The starting design was a 65-residue minibinder that laid two helices across the strands and loops of an adhesin domain-containing protein from a Pseudomonadales bacterium. All structures were modeled, so every effect on binding is a prediction rather than a measurement.

Target sequence: MKPLAPTLFGISILACGINAMAAEDEAIRHYTYSLDGIEEVQIDGSIGTMEIHHSQSNELKVELELEGTRRMWVLGKHDVSDIELMDTVHGDRLSLSLKDHDTEHVKVHWRVELPSVERTRINMGVGAIEGEFGDTELTLDLGVGEGDITLVRSLAGRVESSAGVGSAQLRGASDQVNHRAMVSESVYGYGEGSRKMELSVGVGEMKVTLSDSKLNTAQSW

Starting binder: DKEEELKKYVEKFIKKTKLLIKAYIKYKDIFDDELFERLLNKAAKYLIEFAKEIIKLYIDILINN

Predicted complex (target, then binder):
């Protein structure tokens, strides 16, 4: 039999590694990204909430509040200590997401300060999105849940709000056209600007409001 | 062509129901989350209404054929 010291030592390290992986069932994480050279920001959420505010800086700021879920057959909540925001850059696109297998037991609450950027794409599986968007073209897709989105009338061009099954609302736009077919609803209309805005929910409600902003910023300079 | 319309609605219903079922599976470990329970219950109510409309269309096809 070969010496077992490395094997037994490996087993001891694994036991020590378990102790070193102390549980963390809640966390708040902060991320800051420069948008120099970036024309598109993509954010892929999972289950949780998302609050988005437009800003005048050239920095994208993201706060994640991670909350492990309680399991019925296990005491305590899921450990979130190894969950971090993943960022990738492909050409002029910055993509933000989380690792998939860890998000099945984690609620994620996003708070985002979004600067002006040419294009923004938001994807979220389940939850609620509240947002204020400024100078960007926007595509927002929510699987199940509710959206409550405010756009700046002087920046928005064609705006479309739709629900595959549920309700879609658009307020404050001109030349609105509403279509309702059985349980689907879509509405489009126009602001005074040129930015295309497309917002949809698979099942749920999508509310979009165009408003007049007396300041060009929702945040301080 | 009513039958083709019915087939399209049934396919859409199945797709949206799968979406809701996946959402409920992800929440199976949550005991006390009032926001997400309300969101998913409202979504279920929308899908029940969709099922009722599909049944109405099917009955109309049977009666008029």
């Amino acid at each position: 039999m070969k010496p077992l010291a490395p094997t037994l030592f490996g087993i001891s390290i694994l036991a020590c590694g378990i102790n070193a992986m102390a549980a963390e069932d809640e966390a708040i994480r902060h991320y800051t990204y420069s948008l120099d050279g970036i024309e598109e920001v993509q954010i892929d959420g999972s289950i949780g909430t998302m609050e988005i505010h437009h800003s005048q800086s050239n920095e994208l700021k993201v706060e994640l509040e991670l909350e492990g879920t309680r399991r019925m057959w296990v005491l305590g909540k899921h450990d979130v200590s190894d969950i971090e925001l993943m960022d990738t850059v492909h050409g002029d696109r910055l993509s933000l997401s989380l690792k998939d297998h860890d998000t099945e037991h984690v609620k994620v609450h996003w708070r985002v300060e979004l600067p002006s950027v040419e294009r923004t794409r938001i994807n979220m599986g389940v939850g609620a999105i509240e947002g204020e968007f400024g100078d960007t073209e926007l595509t927002l897709d929510l699987g199940v849940g509710e959206g409550d989105i405010t756009l700046v009338r002087s920046l928005a061009g064609r705006v479309e709000s739709s629900a595959g099954v549920g309700s879609a609302q658009l307020r404050g736009a001109s030349d609105q056209v509403n279509h309702r077919a059985m349980v689907s609803e879509s509405v489009y209309g126009y602001g005074e600007g040129s930015r295309k805005m497309e917002l949809s929910v698979g099942v749920g409600e999508m509310k979009v409001t165009l408003s007049d902003s007396k300041l060009n910023t929702a945040q301080s300079w | 062509d009513k039958e083709e319309e019915l087939k399209k609605y049934v396919e859409k219903f199945i797709k949206k129901t799968k979406l809701l079922i996946k959402a409920y599976i992800k929440y199976k470990d949550i005991f006390d989350d009032e926001l997400f329970e309300r969101l998913l219950n409202k979504a279920a109510k929308y899908l029940i209404e969709f099922a009722k409309e599909i049944i109405k269309l099917y009955i109309d096809i049977l009666i008029n054929n």

On the binder's first helix, K16, L19, A23 and Y27 covered target V203, V165, V144, V126 and I47. On the second, F36, L39 and Y46 lay over target glycines, while F50 reached target V165, M182 and V183. Salt bridges joined binder D33, in the connecting loop, to target K107, and binder K42 to target E146 and E205.

Each variant was compared with its parent, the best design up to that point. Residues below belong to the binder unless assigned to the target.

## Variant 1

Changing K to P at position 16 and L to S at position 19 put the variant behind in the prediction. K16 had touched target V165, G202 and V203, and L19 target G143 and V144. No reliable pose emerged; proline may have disturbed the helix, and serine offered less nonpolar surface.

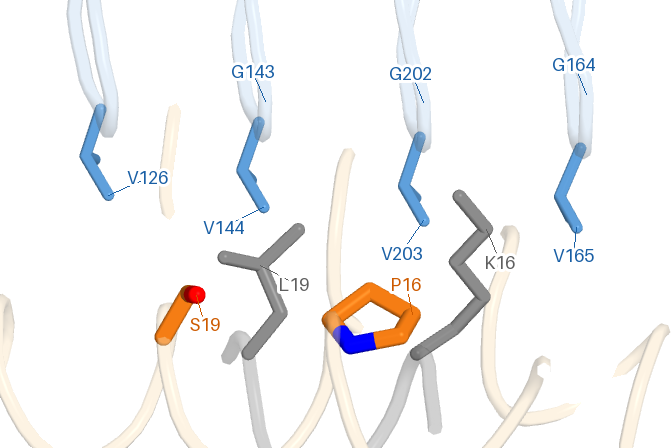
K to P at 16 and L to S at 19 (old gray, new orange), with target V144, V165 and V203 (blue). In every panel, a dashed line is a polar contact in that particular model; the text goes by what most predictions agree on, which may be fewer bonds.

## Variant 2

With D to N at position 29 and F to E at position 31, the prediction was about level. N29 traded a hydrogen bond to target H105 for a backbone one with target T69, and position 31 shifted from target R70 to T69. The parent was retained.

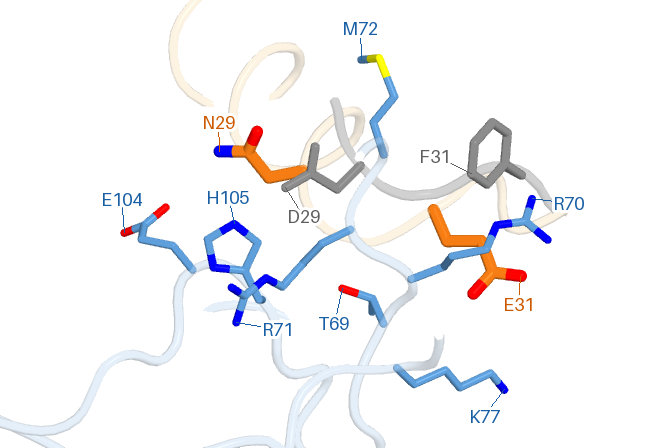
D to N at 29 and F to E at 31, with target T69, R70 and H105.

## Variant 3

D to Y at position 29 with A to L at position 43 came out behind in the prediction. A43 had only grazed target V144 and V203, and leucine may have been too bulky there, although the complex was too uncertain to show this.

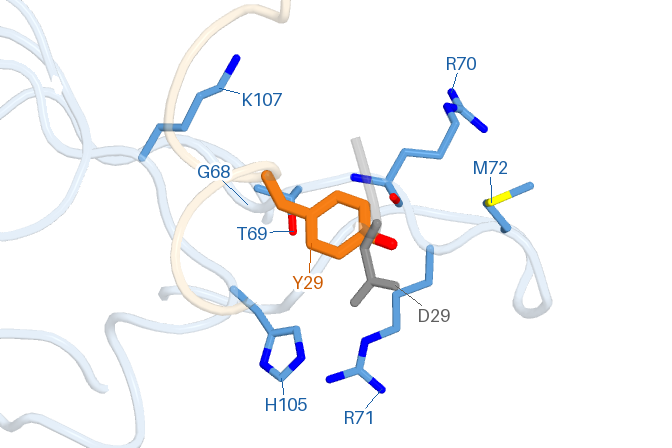
D to Y at 29, overlaid on the parent's pose, near target T69 and H105.

## Variant 4

The prediction placed K to R at position 26 plus A to N at position 43 far behind. K26 had rested against target I47. The variant had no dependable pose, but a polar amide beside target V144 and V203 was a plausible liability.

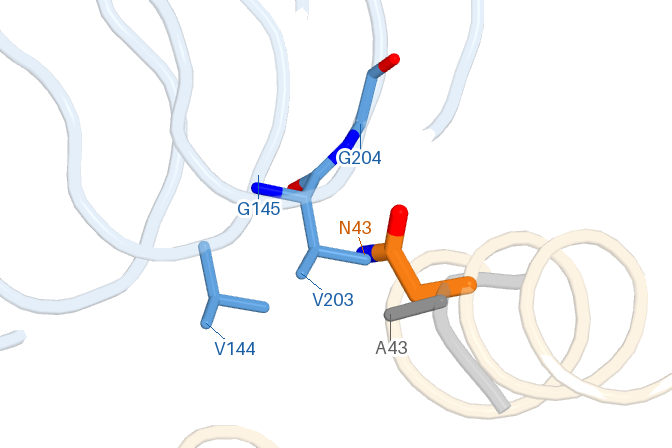
A to N at 43, with target V144 and V203.

## Variant 5

Three changes, Y to W at position 27, Y to N at position 46 and E to R at position 53, fell behind in the prediction. Y46 had covered target G166 and G204 and hydrogen-bonded to target E205. Asparagine probably could not replace that ring, though the new contacts were unresolved.

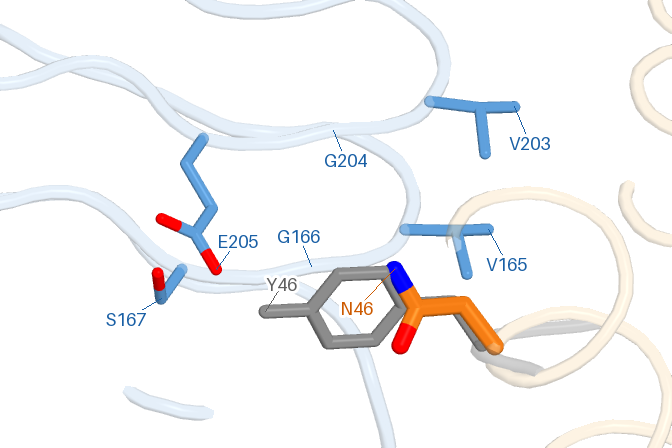
Y to N at 46, with target G166, G204 and E205.

## Variant 6

K to L at position 28 and D to W at position 33 left the prediction essentially unchanged and were not kept. Position 28 made no lasting contact. W33 lay against target G48 and K107, perhaps offsetting the lost salt bridge.

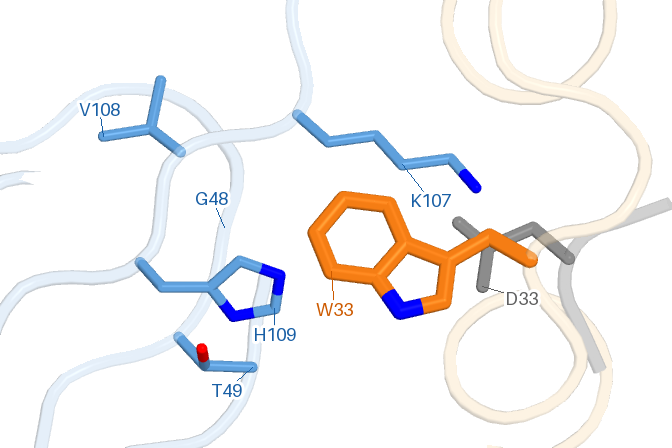
D to W at 33, with target G48 and K107.

## Variant 7

Y to A at position 27 with D to K at position 29 roughly tied the parent in the prediction. A27 gave up most of the packing against target I47 and V126, while K29 formed a salt bridge with target E104. The effects may have canceled, and the parent stood.

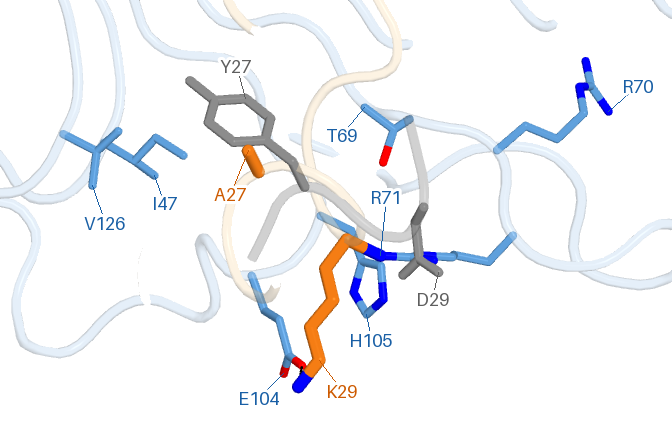
Y to A at 27 and D to K at 29, with target I47, E104 and V126.

## Variant 8

Pairing Y to V at position 9 with D to W at position 33 also came out about even in the prediction. V9 still reached target M182, and W33 exchanged the salt bridge for packing against target G48, K107 and H109. Neither change was adopted.

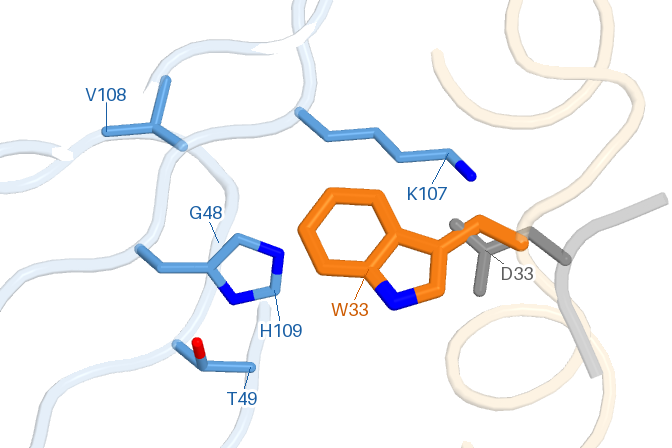
D to W at 33, with target G48, K107 and H109.

## Variant 9

K to Y at position 16, L to I at position 47 and E to N at position 53 together came out ahead in the prediction, giving a new parent. Y16 added target G164 to its contacts as K12 lost it, binder I47 reached target V203 as well as V165, and N53 stayed on target M182. Fuller coverage of the valines may have helped, but no change was tested alone.

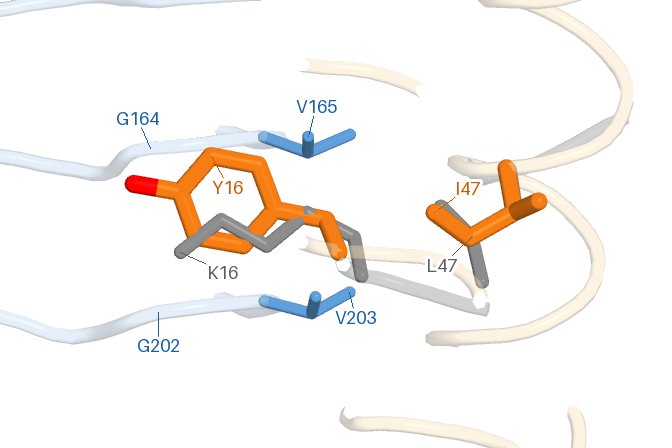
K to Y at 16 and L to I at 47, with target G164, V165 and V203.

## Variant 10

Y to F at position 16 and K to L at position 42 landed far behind in the prediction. No trustworthy pose was obtained. Phenylalanine lacked the hydroxyl of Y16, and leucine could not form the salt bridges to target E146 and E205; either loss could have mattered.

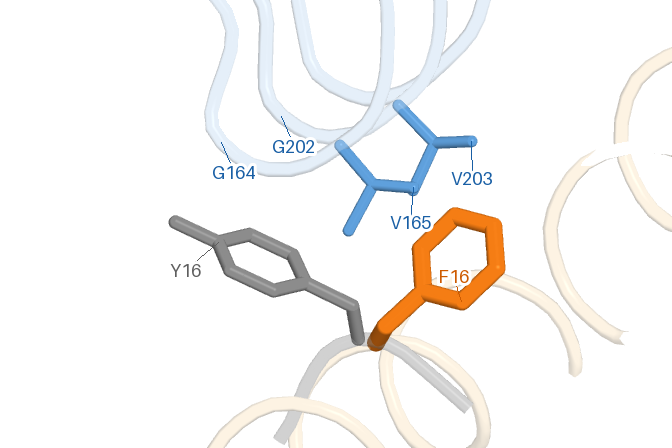
Y to F at 16, overlaid on the parent's pose, near target V165 and V203.

## Variant 11

With D to K at position 29 and F to G at position 31, the variant moved far ahead in the prediction and became the parent. K29 made a salt bridge to target E104 and a backbone hydrogen bond with target H105. New hydrogen bonds also linked K26 to target S46 and the I30 backbone to that of target E104.

Position 31 had no stable contact before or after, so glycine may have acted by letting the loop settle. K29 had brought no net gain in variant 7, suggesting that context mattered.

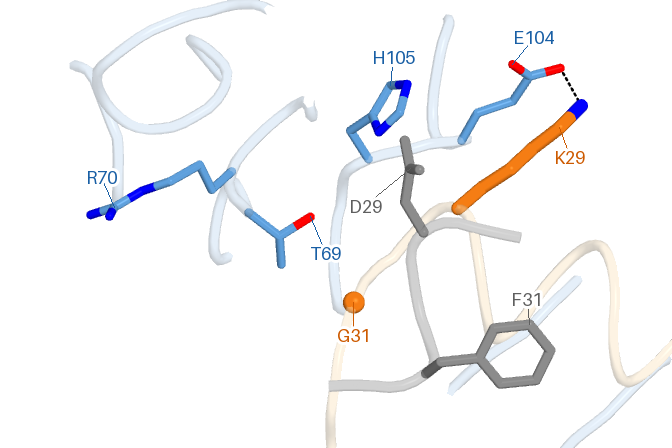
D to K at 29 and F to G at 31, with target E104 and H105.

## Variant 12

L to P at position 35 with E to D at position 49 came out far behind in the prediction. Both original residues had merely brushed the target, yet I30 lost its bond to target E104, and L39 and A43 lost packing. Proline may have distorted the second helix.

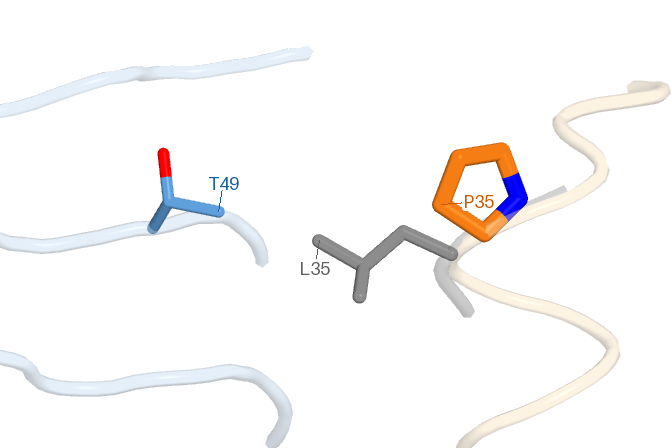
L to P at 35, with target T49.

## Variant 13

After changes of L to H at position 39 and F to Y at position 50, the design dropped far behind in the prediction. H39 touched target A128 instead of G127, while Y50 kept the same partners. The hydrogen bonds to target S46 and E104 disappeared, suggesting a wider shift in fit.

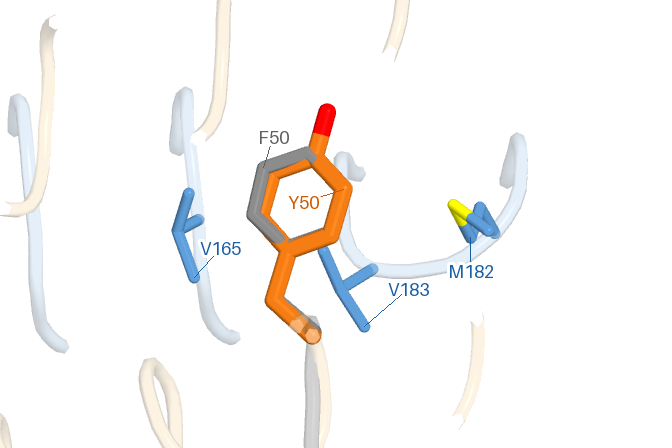
F to Y at 50, with target V165, M182 and V183.

## Variant 14

The prediction put L to E at position 39 plus Y to L at position 46 far behind. E39 brought a like charge close to target E146, and target E205 lost both its hydrogen bond from Y46 and its salt bridge with K42. This acidic patch appeared poorly matched.

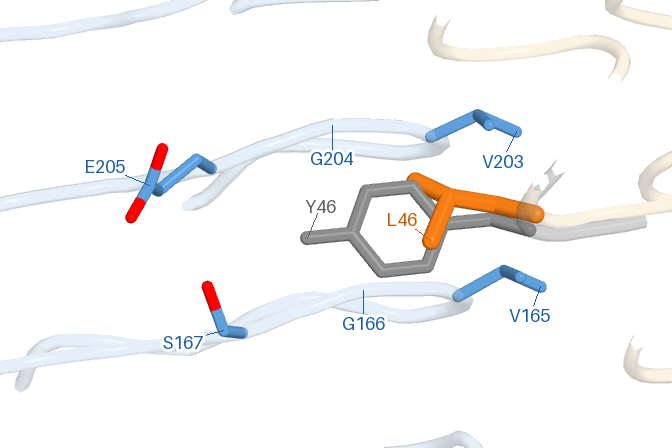
Y to L at 46, with target G166, V203 and E205.

## Variant 15

I to V at position 47 and I to E at position 54 finished far behind in the prediction. The shorter V47 kept target V203 but lost V165, and position 54 lost a faint contact with target M182. These small losses did not fully explain the size of the drop.

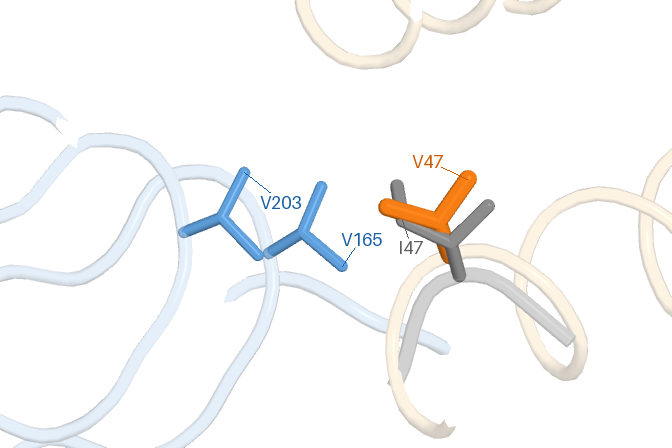
I to V at 47, with target V165 and V203.

## Variant 16

Combining K to Q at position 29 with L to R at position 39 left the variant far behind in the prediction. R39 gained a salt bridge to target E146 but left target G127. Target E104 lost its salt bridge and its backbone bond to I30, and the new pairing apparently did not compensate.

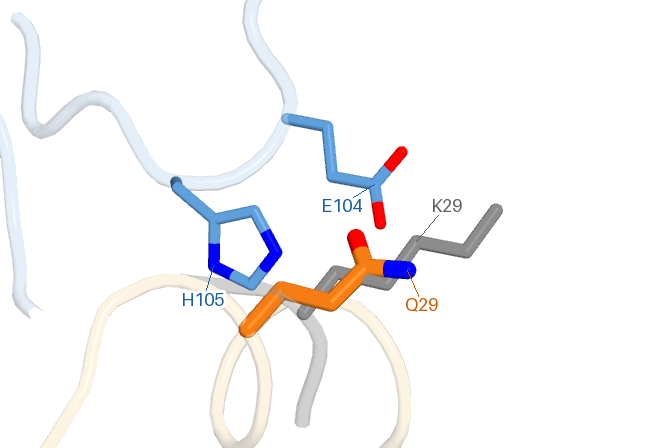
K to Q at 29, with target E104 and H105.

## Variant 17

Y to M at position 9, A to Q at position 23 and A to V at position 43 came out far behind in the prediction. The alanines had fitted against target V126, V144 and V203. Larger side chains may have crowded these valines, though the variant could not be placed reliably.

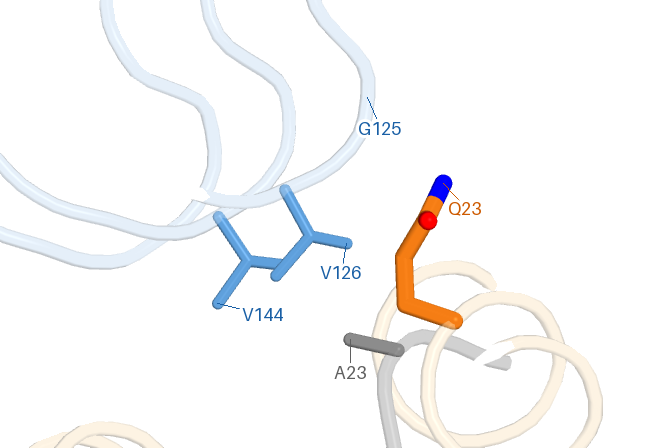
A to Q at 23, with target V126 and V144.

## Variant 18

L to F at position 6 with I to Q at position 30 pulled ahead in the prediction, and both were kept. F6 made no persistent contact. Q30 retained target I47 and T69 and added target K107, but lost the backbone bond to target E104. Nearby, K29 paired backbones with target H105, K26 reached target V126 and F36 reached target T49. These gains may have outweighed the loss, though neither change was isolated.

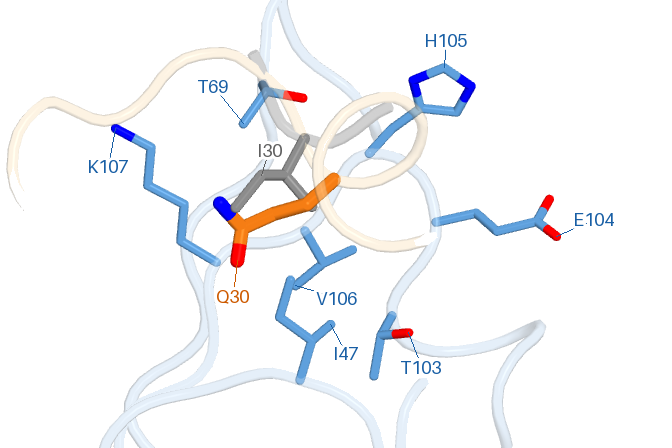
I to Q at 30, with target I47, T69 and K107.

## Final design and target preferences

Variant 18 was the best overall, far ahead of the start in the prediction. It carried F6, Y16, K29, Q30, G31, I47 and N53.

Final binder: DKEEEFKKYVEKFIKYTKLLIKAYIKYKKQGDDELFERLLNKAAKYIIEFAKNIIKLYIDILINN

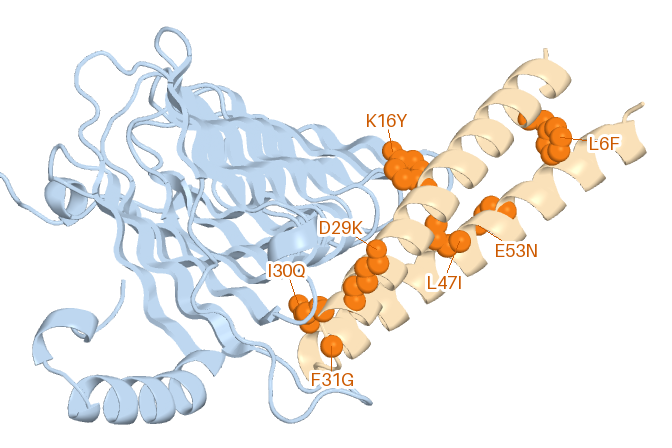
The final complex, with the target pale blue, the binder pale orange and side chains changed from the start as orange spheres.

The predictions favored nonpolar coverage of the target's valines and glycines: aromatic rings at binder positions 16, 36, 46 and 50, aliphatic chains at 19, 39 and 47, and small alanines at 23 and 43. Around this core, they favored complementary charges, with K29 against target E104, R38 and K42 against target E146, and K42 also against target E205. Q30 and G31 suited the turn between the helices, while position 33 tolerated either aspartate or tryptophan beside target K107.

Because changes always came in combination, the cautions are inferences. The predictions argued against proline within the helices, larger residues at 23 or 43, polar or charged replacements at 39, smaller side chains at 19, 46 or 47, and removal of the positive charge at 29 or 42.